# Substitutions in a minibinder against glycine/sarcosine/betaine reductase complex component A

The target is glycine/sarcosine/betaine reductase complex component A.

Target sequence: MKLGEKKIIIIGDRDGVHGEEIEDALKRMGYKPVFSCTECFVCTAAGSVDFPNQQKIKELAQTGRPEDFAVLLGVADSEGAEVHARTVTTGDPSYSGVLSGVELHLPVYHMFEPEVKNQVDKSVYDETIGVVEQSLNKKIVDDTIATVRRIREEGSAK

Starting binder sequence: SRQLAYAKNLLEAAYRRRYGMSEEEAEAEVERKIREAGITDEDEIARFLIKEADREGATSRDAMRVIKELAKAEGMTIWEFMGEIRLAFHQ

Co-folded model of the target and the binder:
């Protein structure tokens, strides 16, 4: 997957990598995200992607085919990653937002995944996304990556 | 109400993690906060407690842990429970 060939959607997390940090890192690499947000799990009482952000993602998805997009996640735990990843693939798992029952099948990745991380210069990554990654134990990082990879495979149009 | 139970448990989790309170101490502190706030409407109490939990440093991991516990206690999936409390806070 090549970020430069994609309409990039960023879903950051207040308790993980903020969307602004991901967006800054990508812009410094010459990429141009089409949408960026930072979710607050605690603030929304359920941790799913907030309703206005779901609406914007739904509208953006209508501008192309699923494979035209890459959704990049910043959430720093496997449970939150599952919620965010399912929302943009097979539908909002809480069945409460506009993506309830809507299967966008957008390719979803986590910023910690090597195939995404390696598309950002090491110095840029280390001072942005890498700060959060280094603050987490390896099991949390690995479980988060594995969760997003699993859901990306399950959420692929087959 | 499910949203009130969630908000109480989330603030308790924040107190336990931040201040090292026991379960009993955290429960007592939450009840004290409710009394001091003087709010009687259950939905307003729940929203107040969510704001207090955020102020006290509650995290997404705290919230998911609470959701898992309460959903299990009610015989619901975590997805069903999340949907219920999310809709309750939006009404």
């Amino acid at each position: 997957m090549k970020l430069g060939e994609k309409k990039i959607i960023i879903i950051g997390d207040r308790d993980g990598v903020h969307g602004e940090e991901i967006e800054d890192a990508l812009k410094r690499m010459g990429y141009k995200p089409v949408f960026s947000c930072t979710e607050c799990f605690v603030c929304t009482a359920a941790g799913s992607v907030d309703f206005p952000n779901q609406q914007k993602i739904k509208e953006l998805a209508q501008t192309g085919r699923p494979e035209d997009f890459a959704v990049l996640l910043g959430v720093a735990d496997s449970e939150g990653a599952e919620v965010h990843a399912r929302t943009v693939t097979t539908g909002d798992p809480s069945y409460s937002g506009v993506l309830s029952g809507v299967e966008l099948h957008l390719p979803v990745y986590h910023m910690f995944e090597p195939e995404v991380k390696n598309q950002v210069d090491k110095s840029v990554y280390d001072e942005t996304i890498g700060v959060v990654e280094q603050s987490l134990n390896k099991k949390i990082v690995d479980d988060t990556i594995a969760t997003v990879r699993r859901i990306r495979e399950e959420g692929s149009a087959k | 109400s499910r949203q009130l139970a969630y908000a109480k448990n989330l603030l308790e989790a924040a107190y336990r993690r931040r201040y090292g309170m026991s379960e009993e101490e955290a429960e007592a502190e939450v009840e004290r906060k409710i009394r001091e706030a003087g709010i009687t409407d259950e939905d307003e109490i729940a929203r107040f407690l969510i704001k207090e939990a955020d102020r006290e440093g509650a995290t997404s991991r705290d919230a998911m842990r609470v959701i898992k516990e309460l959903a299990k206690a009610e015989g619901m999936t975590i997805w069903e429970f999340m949907g219920e409390i999310r809709l309750a806070f939006h009404q």

All structures and outcomes here are computed predictions, and none has been checked by experiment.

## Candidate 1: L10F and R86T

Pairing L10F with R86T underperforms the starting design in silico. In binder helix 5, R86 hydrogen-bonds to target S48 and the V49 backbone and forms a salt bridge with D92. The shorter threonine still touches target A46 and F51 but loses those polar links. In helix 1, F10 rests more fully against target V42, apparently without making up the loss. The start remains the running best.

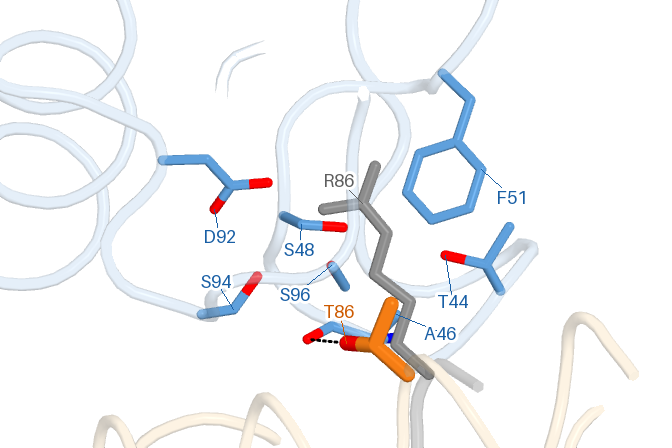
R86T near target S48, F51 and D92, with the old side chain gray, the new one orange and target residues blue. Here and below, any dashes link polar atoms that lie close in one sampled model; the description keeps to bonds found in a majority of the models.

## Candidate 2: K68R and W79L

K68R with W79L is predicted to be strongly deleterious. In the running best, K68 on helix 4 pairs with target E79, while W79 on helix 5 lies against target E82, V83 and P93. The variant cannot be placed reliably, so I can only suspect that leucine covers too little of the surface the indole did.

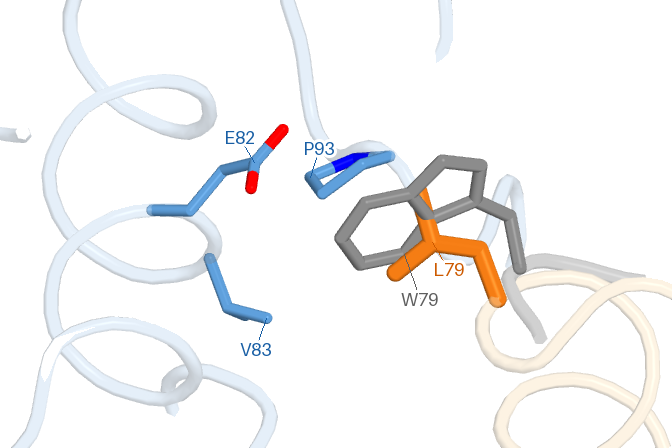
W79L beside target E82, V83 and P93.

## Candidate 3: S60G and R61Q

Together, S60G and R61Q are predicted to be neutral, and neither is kept. In helix 4, glycine preserves the backbone hydrogen bond to target D15 but gives up serine's packing and its bond to target D77. Glutamine loses arginine's bond to the target A76 backbone and bonds to D77 instead, which may compensate.

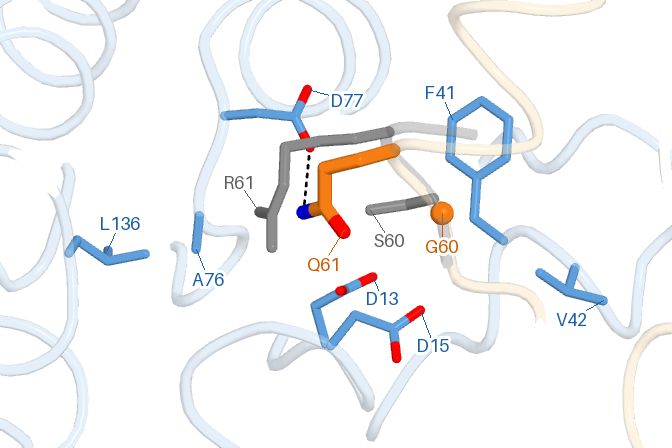
S60G and R61Q among target D15, F41, A76 and D77.

## Candidate 4: D54S and R61L

The predicted effect of D54S plus R61L is negative. In helix 3, the salt bridge from D54 to target R14 becomes a serine hydrogen bond. Leucine at binder position 61 makes no lasting contact where arginine reached target A76 and D77. Either loss of polar contact could be responsible.

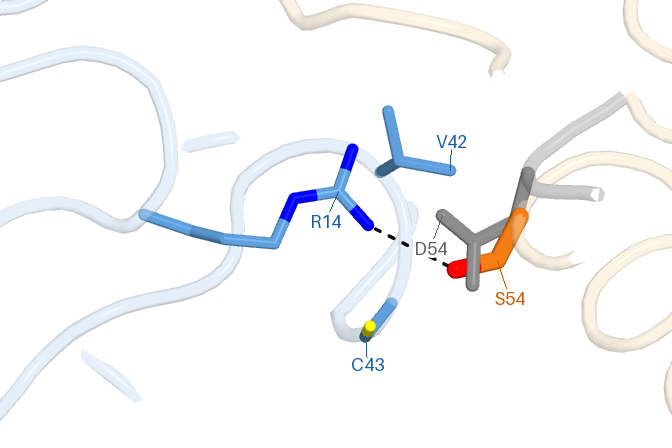
D54S next to target R14, V42 and C43.

## Candidate 5: Y6L and S60Y

With Y6L and S60Y, the design is far inferior by the score, and no trustworthy complex emerges. Originally, Y6 in helix 1 touches target A45, and S60 sits among target D15, F41 and D77. Tyrosine may be too bulky for the serine's place, although its effect cannot be separated from that of Y6L.

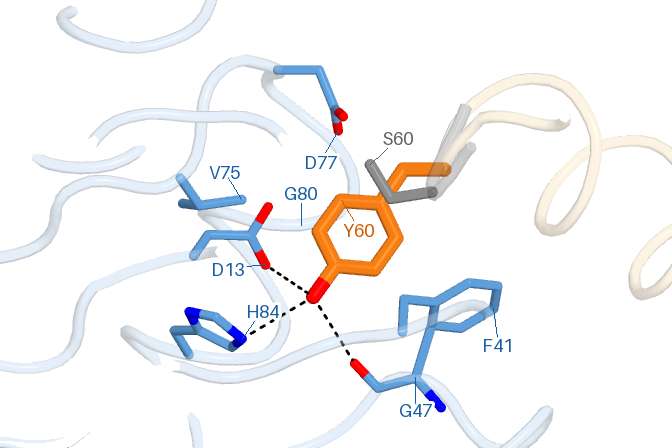
S60Y with target D13, F41, V75 and D77.

## Candidate 6: A58H and S60A

A58H combined with S60A is computed to be highly unfavorable, leaving the binder's placement uncertain. Binder A58 is a loop residue resting on target V42, where histidine may not fit. Alanine also removes the hydroxyl of binder S60, though that loss is tolerated alongside R61Q in candidate 3.

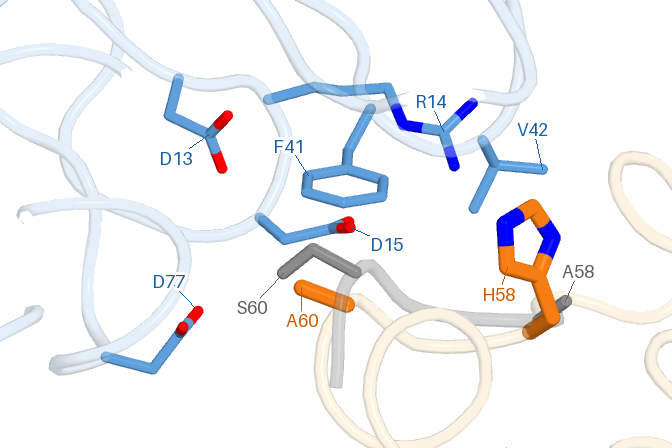
S60A and A58H, laid onto the earlier design's pose, near target D15, V42 and D77.

## Candidate 7: K68Y and R86H

The K68Y and R86H pair underperforms badly in silico. It replaces the binder's salt-bridge partners for target E79 and D92 with largely uncharged rings. Losing that charge complementarity is a plausible cause, but there is no dependable model of the new contacts.

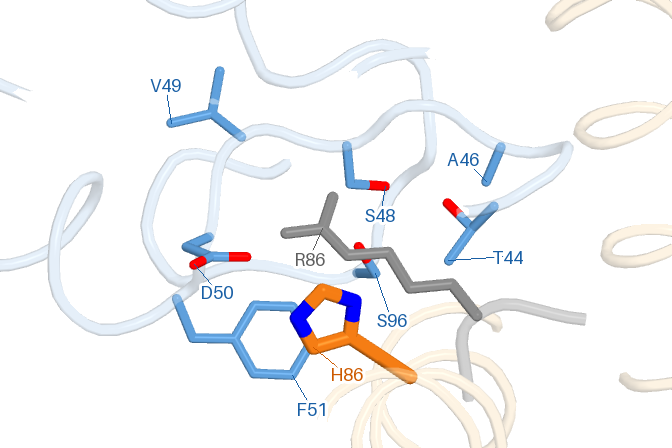
R86H facing target A46, S48, V49 and F51.

## Candidate 8: M82H and G83R

For M82H with G83R, the predicted effect is sharply negative, and the docking is unresolved. In helix 5, M82 lies against target A46 and V83, while G83 only grazes target S94 and S96. A polar ring on a hydrophobic patch could be costly, as could a long charged side chain replacing glycine.

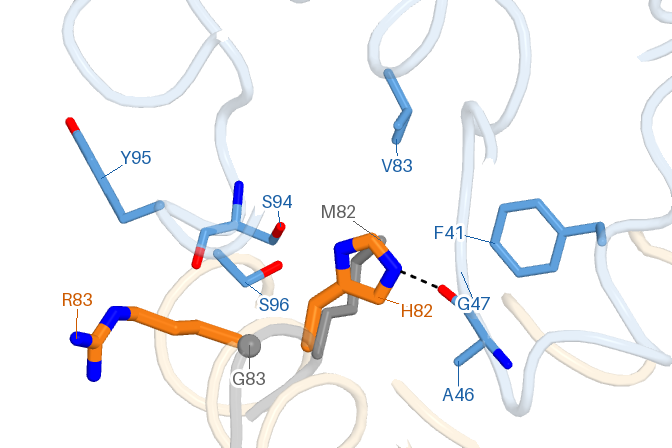
M82H and G83R near target A46, V83, S94 and S96.

## Candidate 9: R86Y and F89V

Introducing R86Y and F89V is computed to be unfavorable. Tyrosine spreads over target T44, A46, S48, F51 and S96 without arginine's polar bonds, and the small valine scarcely reaches target A45. Binder M82 and H90 also lose touch with target V83 and F51, respectively. Broader packing at position 86 seems not to cover these losses.

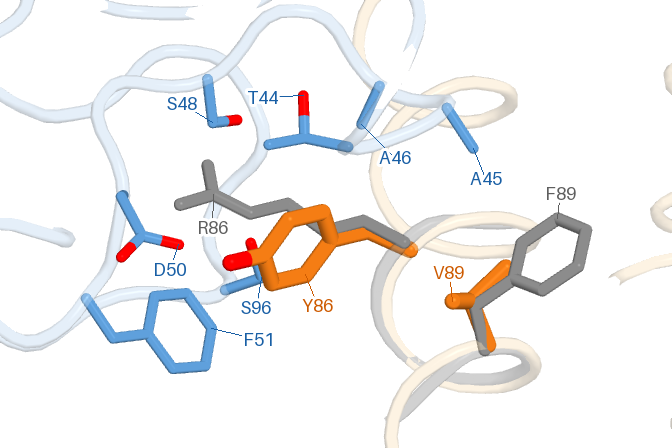
R86Y and F89V against target A45, A46, S48 and F51.

## Candidate 10: M64F and R86Q

M64F with R86Q outperforms the start in silico by a wide margin and becomes the running best. In helix 4, phenylalanine keeps methionine's contacts with target F41 and E79 and extends to D77 and G80, where the absence of a side chain can let a flat ring approach the backbone. Binder Q86 loses the salt bridge to target D92 but hydrogen-bonds to S48 and S96.

Elsewhere, binder T59 and R61 gain contacts with target D15, and binder D54 replaces A58 against target V42. I would guess that fuller packing and retained hydrogen bonding both matter, but neither substitution is tested alone.

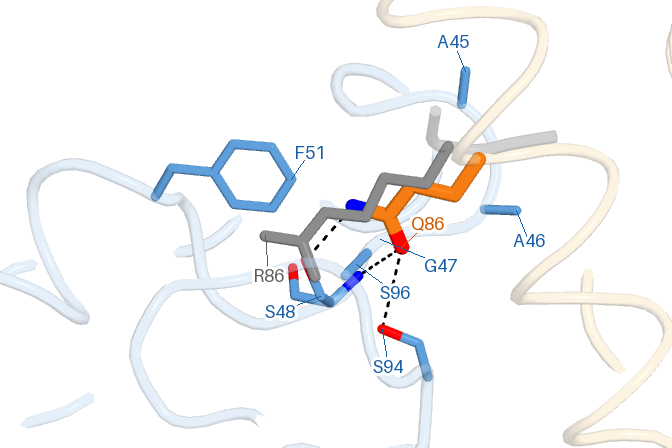
R86Q among target A46, S48, F51 and S96.

## Candidate 11: F89M and H90F

F89M and H90F leave the design about level by the score, so the running best stands. At the end of helix 5, methionine keeps the contact with target A45, and position 90 shifts from target F51 to A45. This end of the binder appears fairly tolerant.

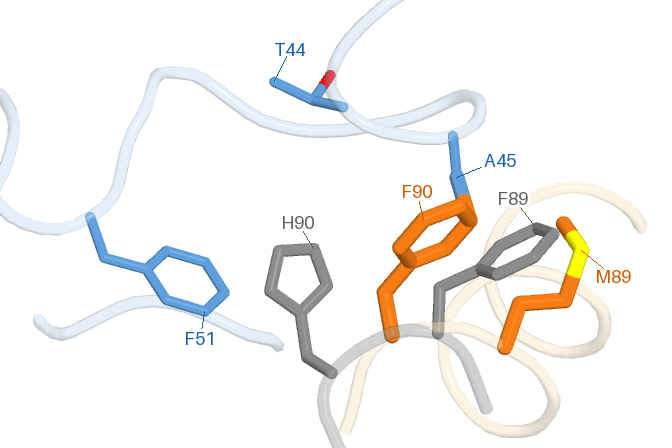
H90F and F89M beside target T44, A45 and F51.

## Candidate 12: S60K and I67F

S60K plus I67F is predicted to be severely deleterious. The new contacts look attractive: lysine forms salt bridges with target D13, D15 and D77, and F67 in helix 4 reaches target A46 as well as F41. However, binder residues 58 to 61 lose their backbone-mediated hydrogen bonds with target R14 and D15. The added bulk may displace this segment, at a cost the salt bridges do not repay.

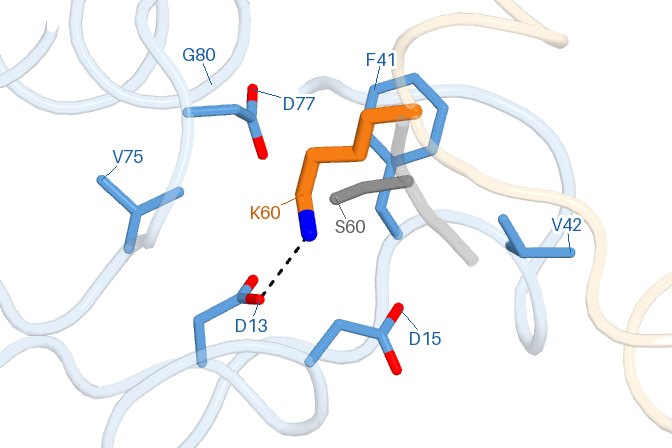
S60K among target D13, D15, F41 and D77.

## Candidate 13: A58N and R61K

A58N with R61K is markedly inferior by the score. N58 loses the backbone hydrogen bond to target R14 and only brushes V42. K61 holds no stable contact, whereas arginine bonded to the backbones of target D15 and A76. Since lysine keeps the charge, the branched guanidinium may be what suits this site.

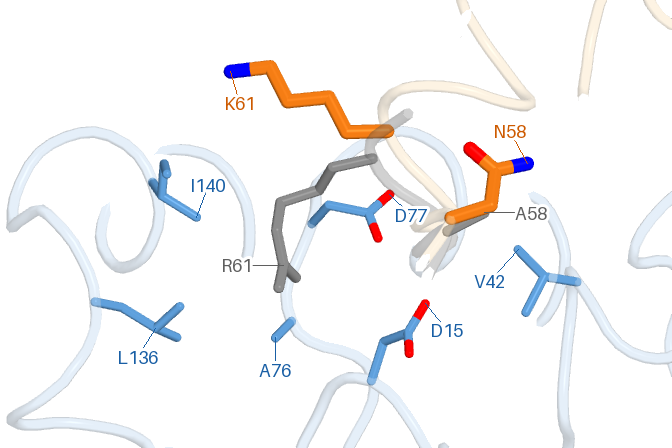
R61K and A58N near target D15, V42, A76 and D77.

## Candidate 14: F64S and K68E

The computed effect of F64S and K68E is very unfavorable, with no credible bound arrangement. Serine removes the ring lying against target F41 and G80, and glutamate puts a negative charge where lysine paired with target E79. Lost packing and charge repulsion are both reasonable suspects.

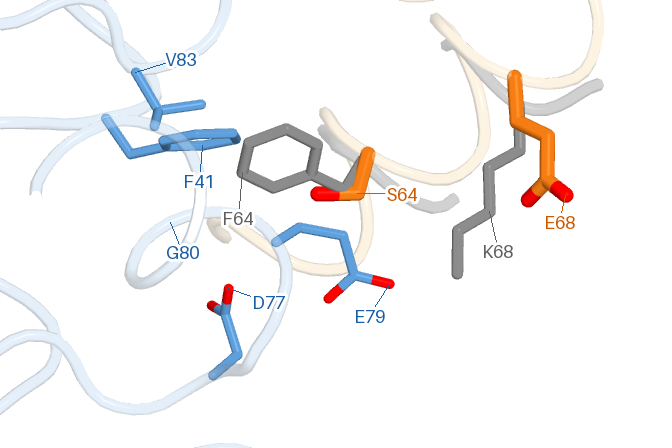
F64S and K68E with target F41, E79 and G80.

## Candidate 15: I50K and F64Y

Combining I50K with F64Y greatly underperforms in silico, and the model settles on no reliable complex. I50 in helix 3 only skims target V42, so lysine might instead disturb the binder's own packing. Alternatively, tyrosine's hydroxyl may lack room or a partner near target F41 and G80.

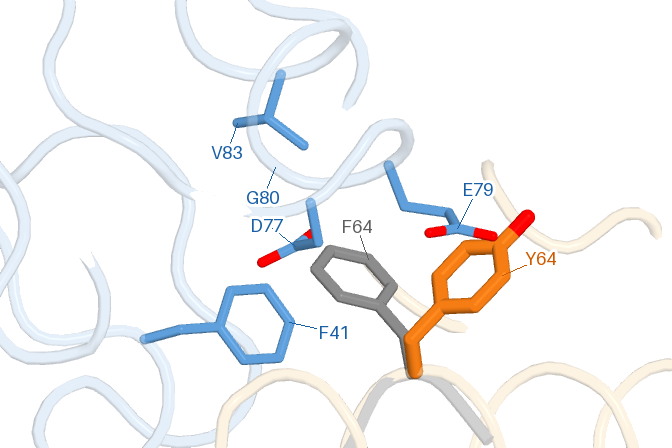
F64Y, laid onto the earlier design's pose, near target F41, D77, E79 and G80.

## Candidate 16: K68H and M82L

K68H with M82L is predicted to be beneficial, and both enter the running best. Histidine exchanges the salt bridge to target E79 for a hydrogen bond. Leucine keeps the contact with target F41 and adds A46, suggesting that a branched aliphatic side chain fits this patch well. Binder W79 also gains target E79, and binder Q86 bonds to the target A46 backbone. The credit belongs to the pair.

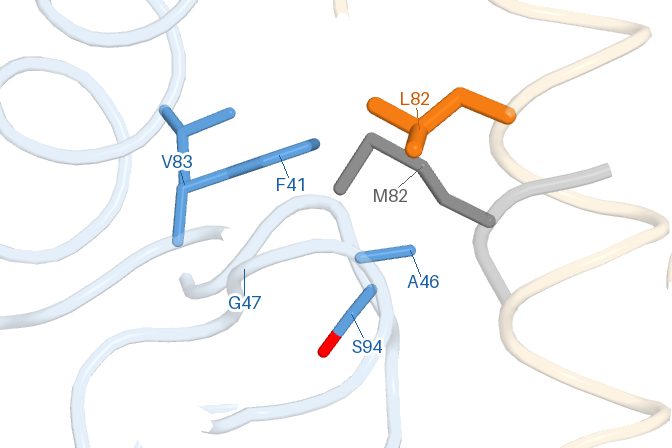
M82L beside target F41, A46 and V83.

## Candidate 17: D54M and A63M

D54M and A63M have a strongly negative predicted effect, and the binder's position becomes uncertain. Methionine cannot reproduce the salt bridge from binder D54 to target R14. In helix 4, A63 already touches target F41, so a longer side chain may crowd it.

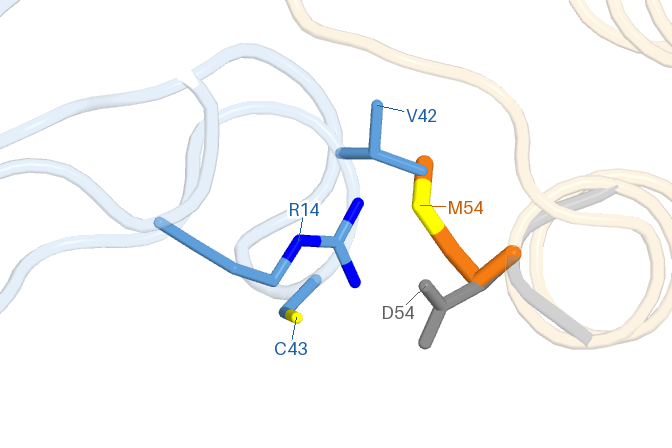
D54M, laid onto the earlier design's pose, beside target R14, V42 and C43.

## The final design

The overall best is candidate 16, which carries M64F, K68H, M82L and R86Q and is far superior to the start by the score. Its interface is predicted with confidence.

Final sequence: SRQLAYAKNLLEAAYRRRYGMSEEEAEAEVERKIREAGITDEDEIARFLIKEADREGATSRDAFRVIHELAKAEGMTIWEFLGEIQLAFHQ

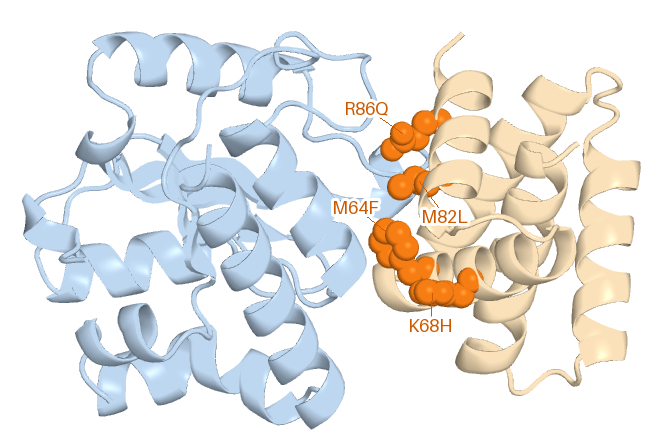
The whole final complex, with the target pale blue, the binder pale orange and side chains that differ from the start as orange spheres.

## What this target wants from a binder

The predictions favor hydrophobic packing around target F41, supplied by a small A63, an aromatic F64 and aliphatic I67 and L82 on the binder. Alongside, binder W79 covers target E79, E82 and V83, while binder I85 and F89 meet target A46 and A45.

Around that core, they favor well-placed polar groups. Binder D54 pairs with target R14, a small residue at binder position 60 keeps its backbone bond to target D15, and binder R61 bonds to the target backbone at D15 and A76. Hydrogen bonding appears sufficient at binder positions 68 and 86, where the final histidine engages target E79 and the glutamine engages the target A46 backbone.

The predictions disfavor candidates with larger residues at binder positions 58, 60 or 63, no acid at 54, serine or tyrosine at 64, an acid at 68, leucine at 79, or a ring at 82 or 86. Because every substitution comes with a partner, these single-position lessons remain inferences. Extra salt bridges are no guarantee of better predicted binding when backbone hydrogen bonds are lost in exchange.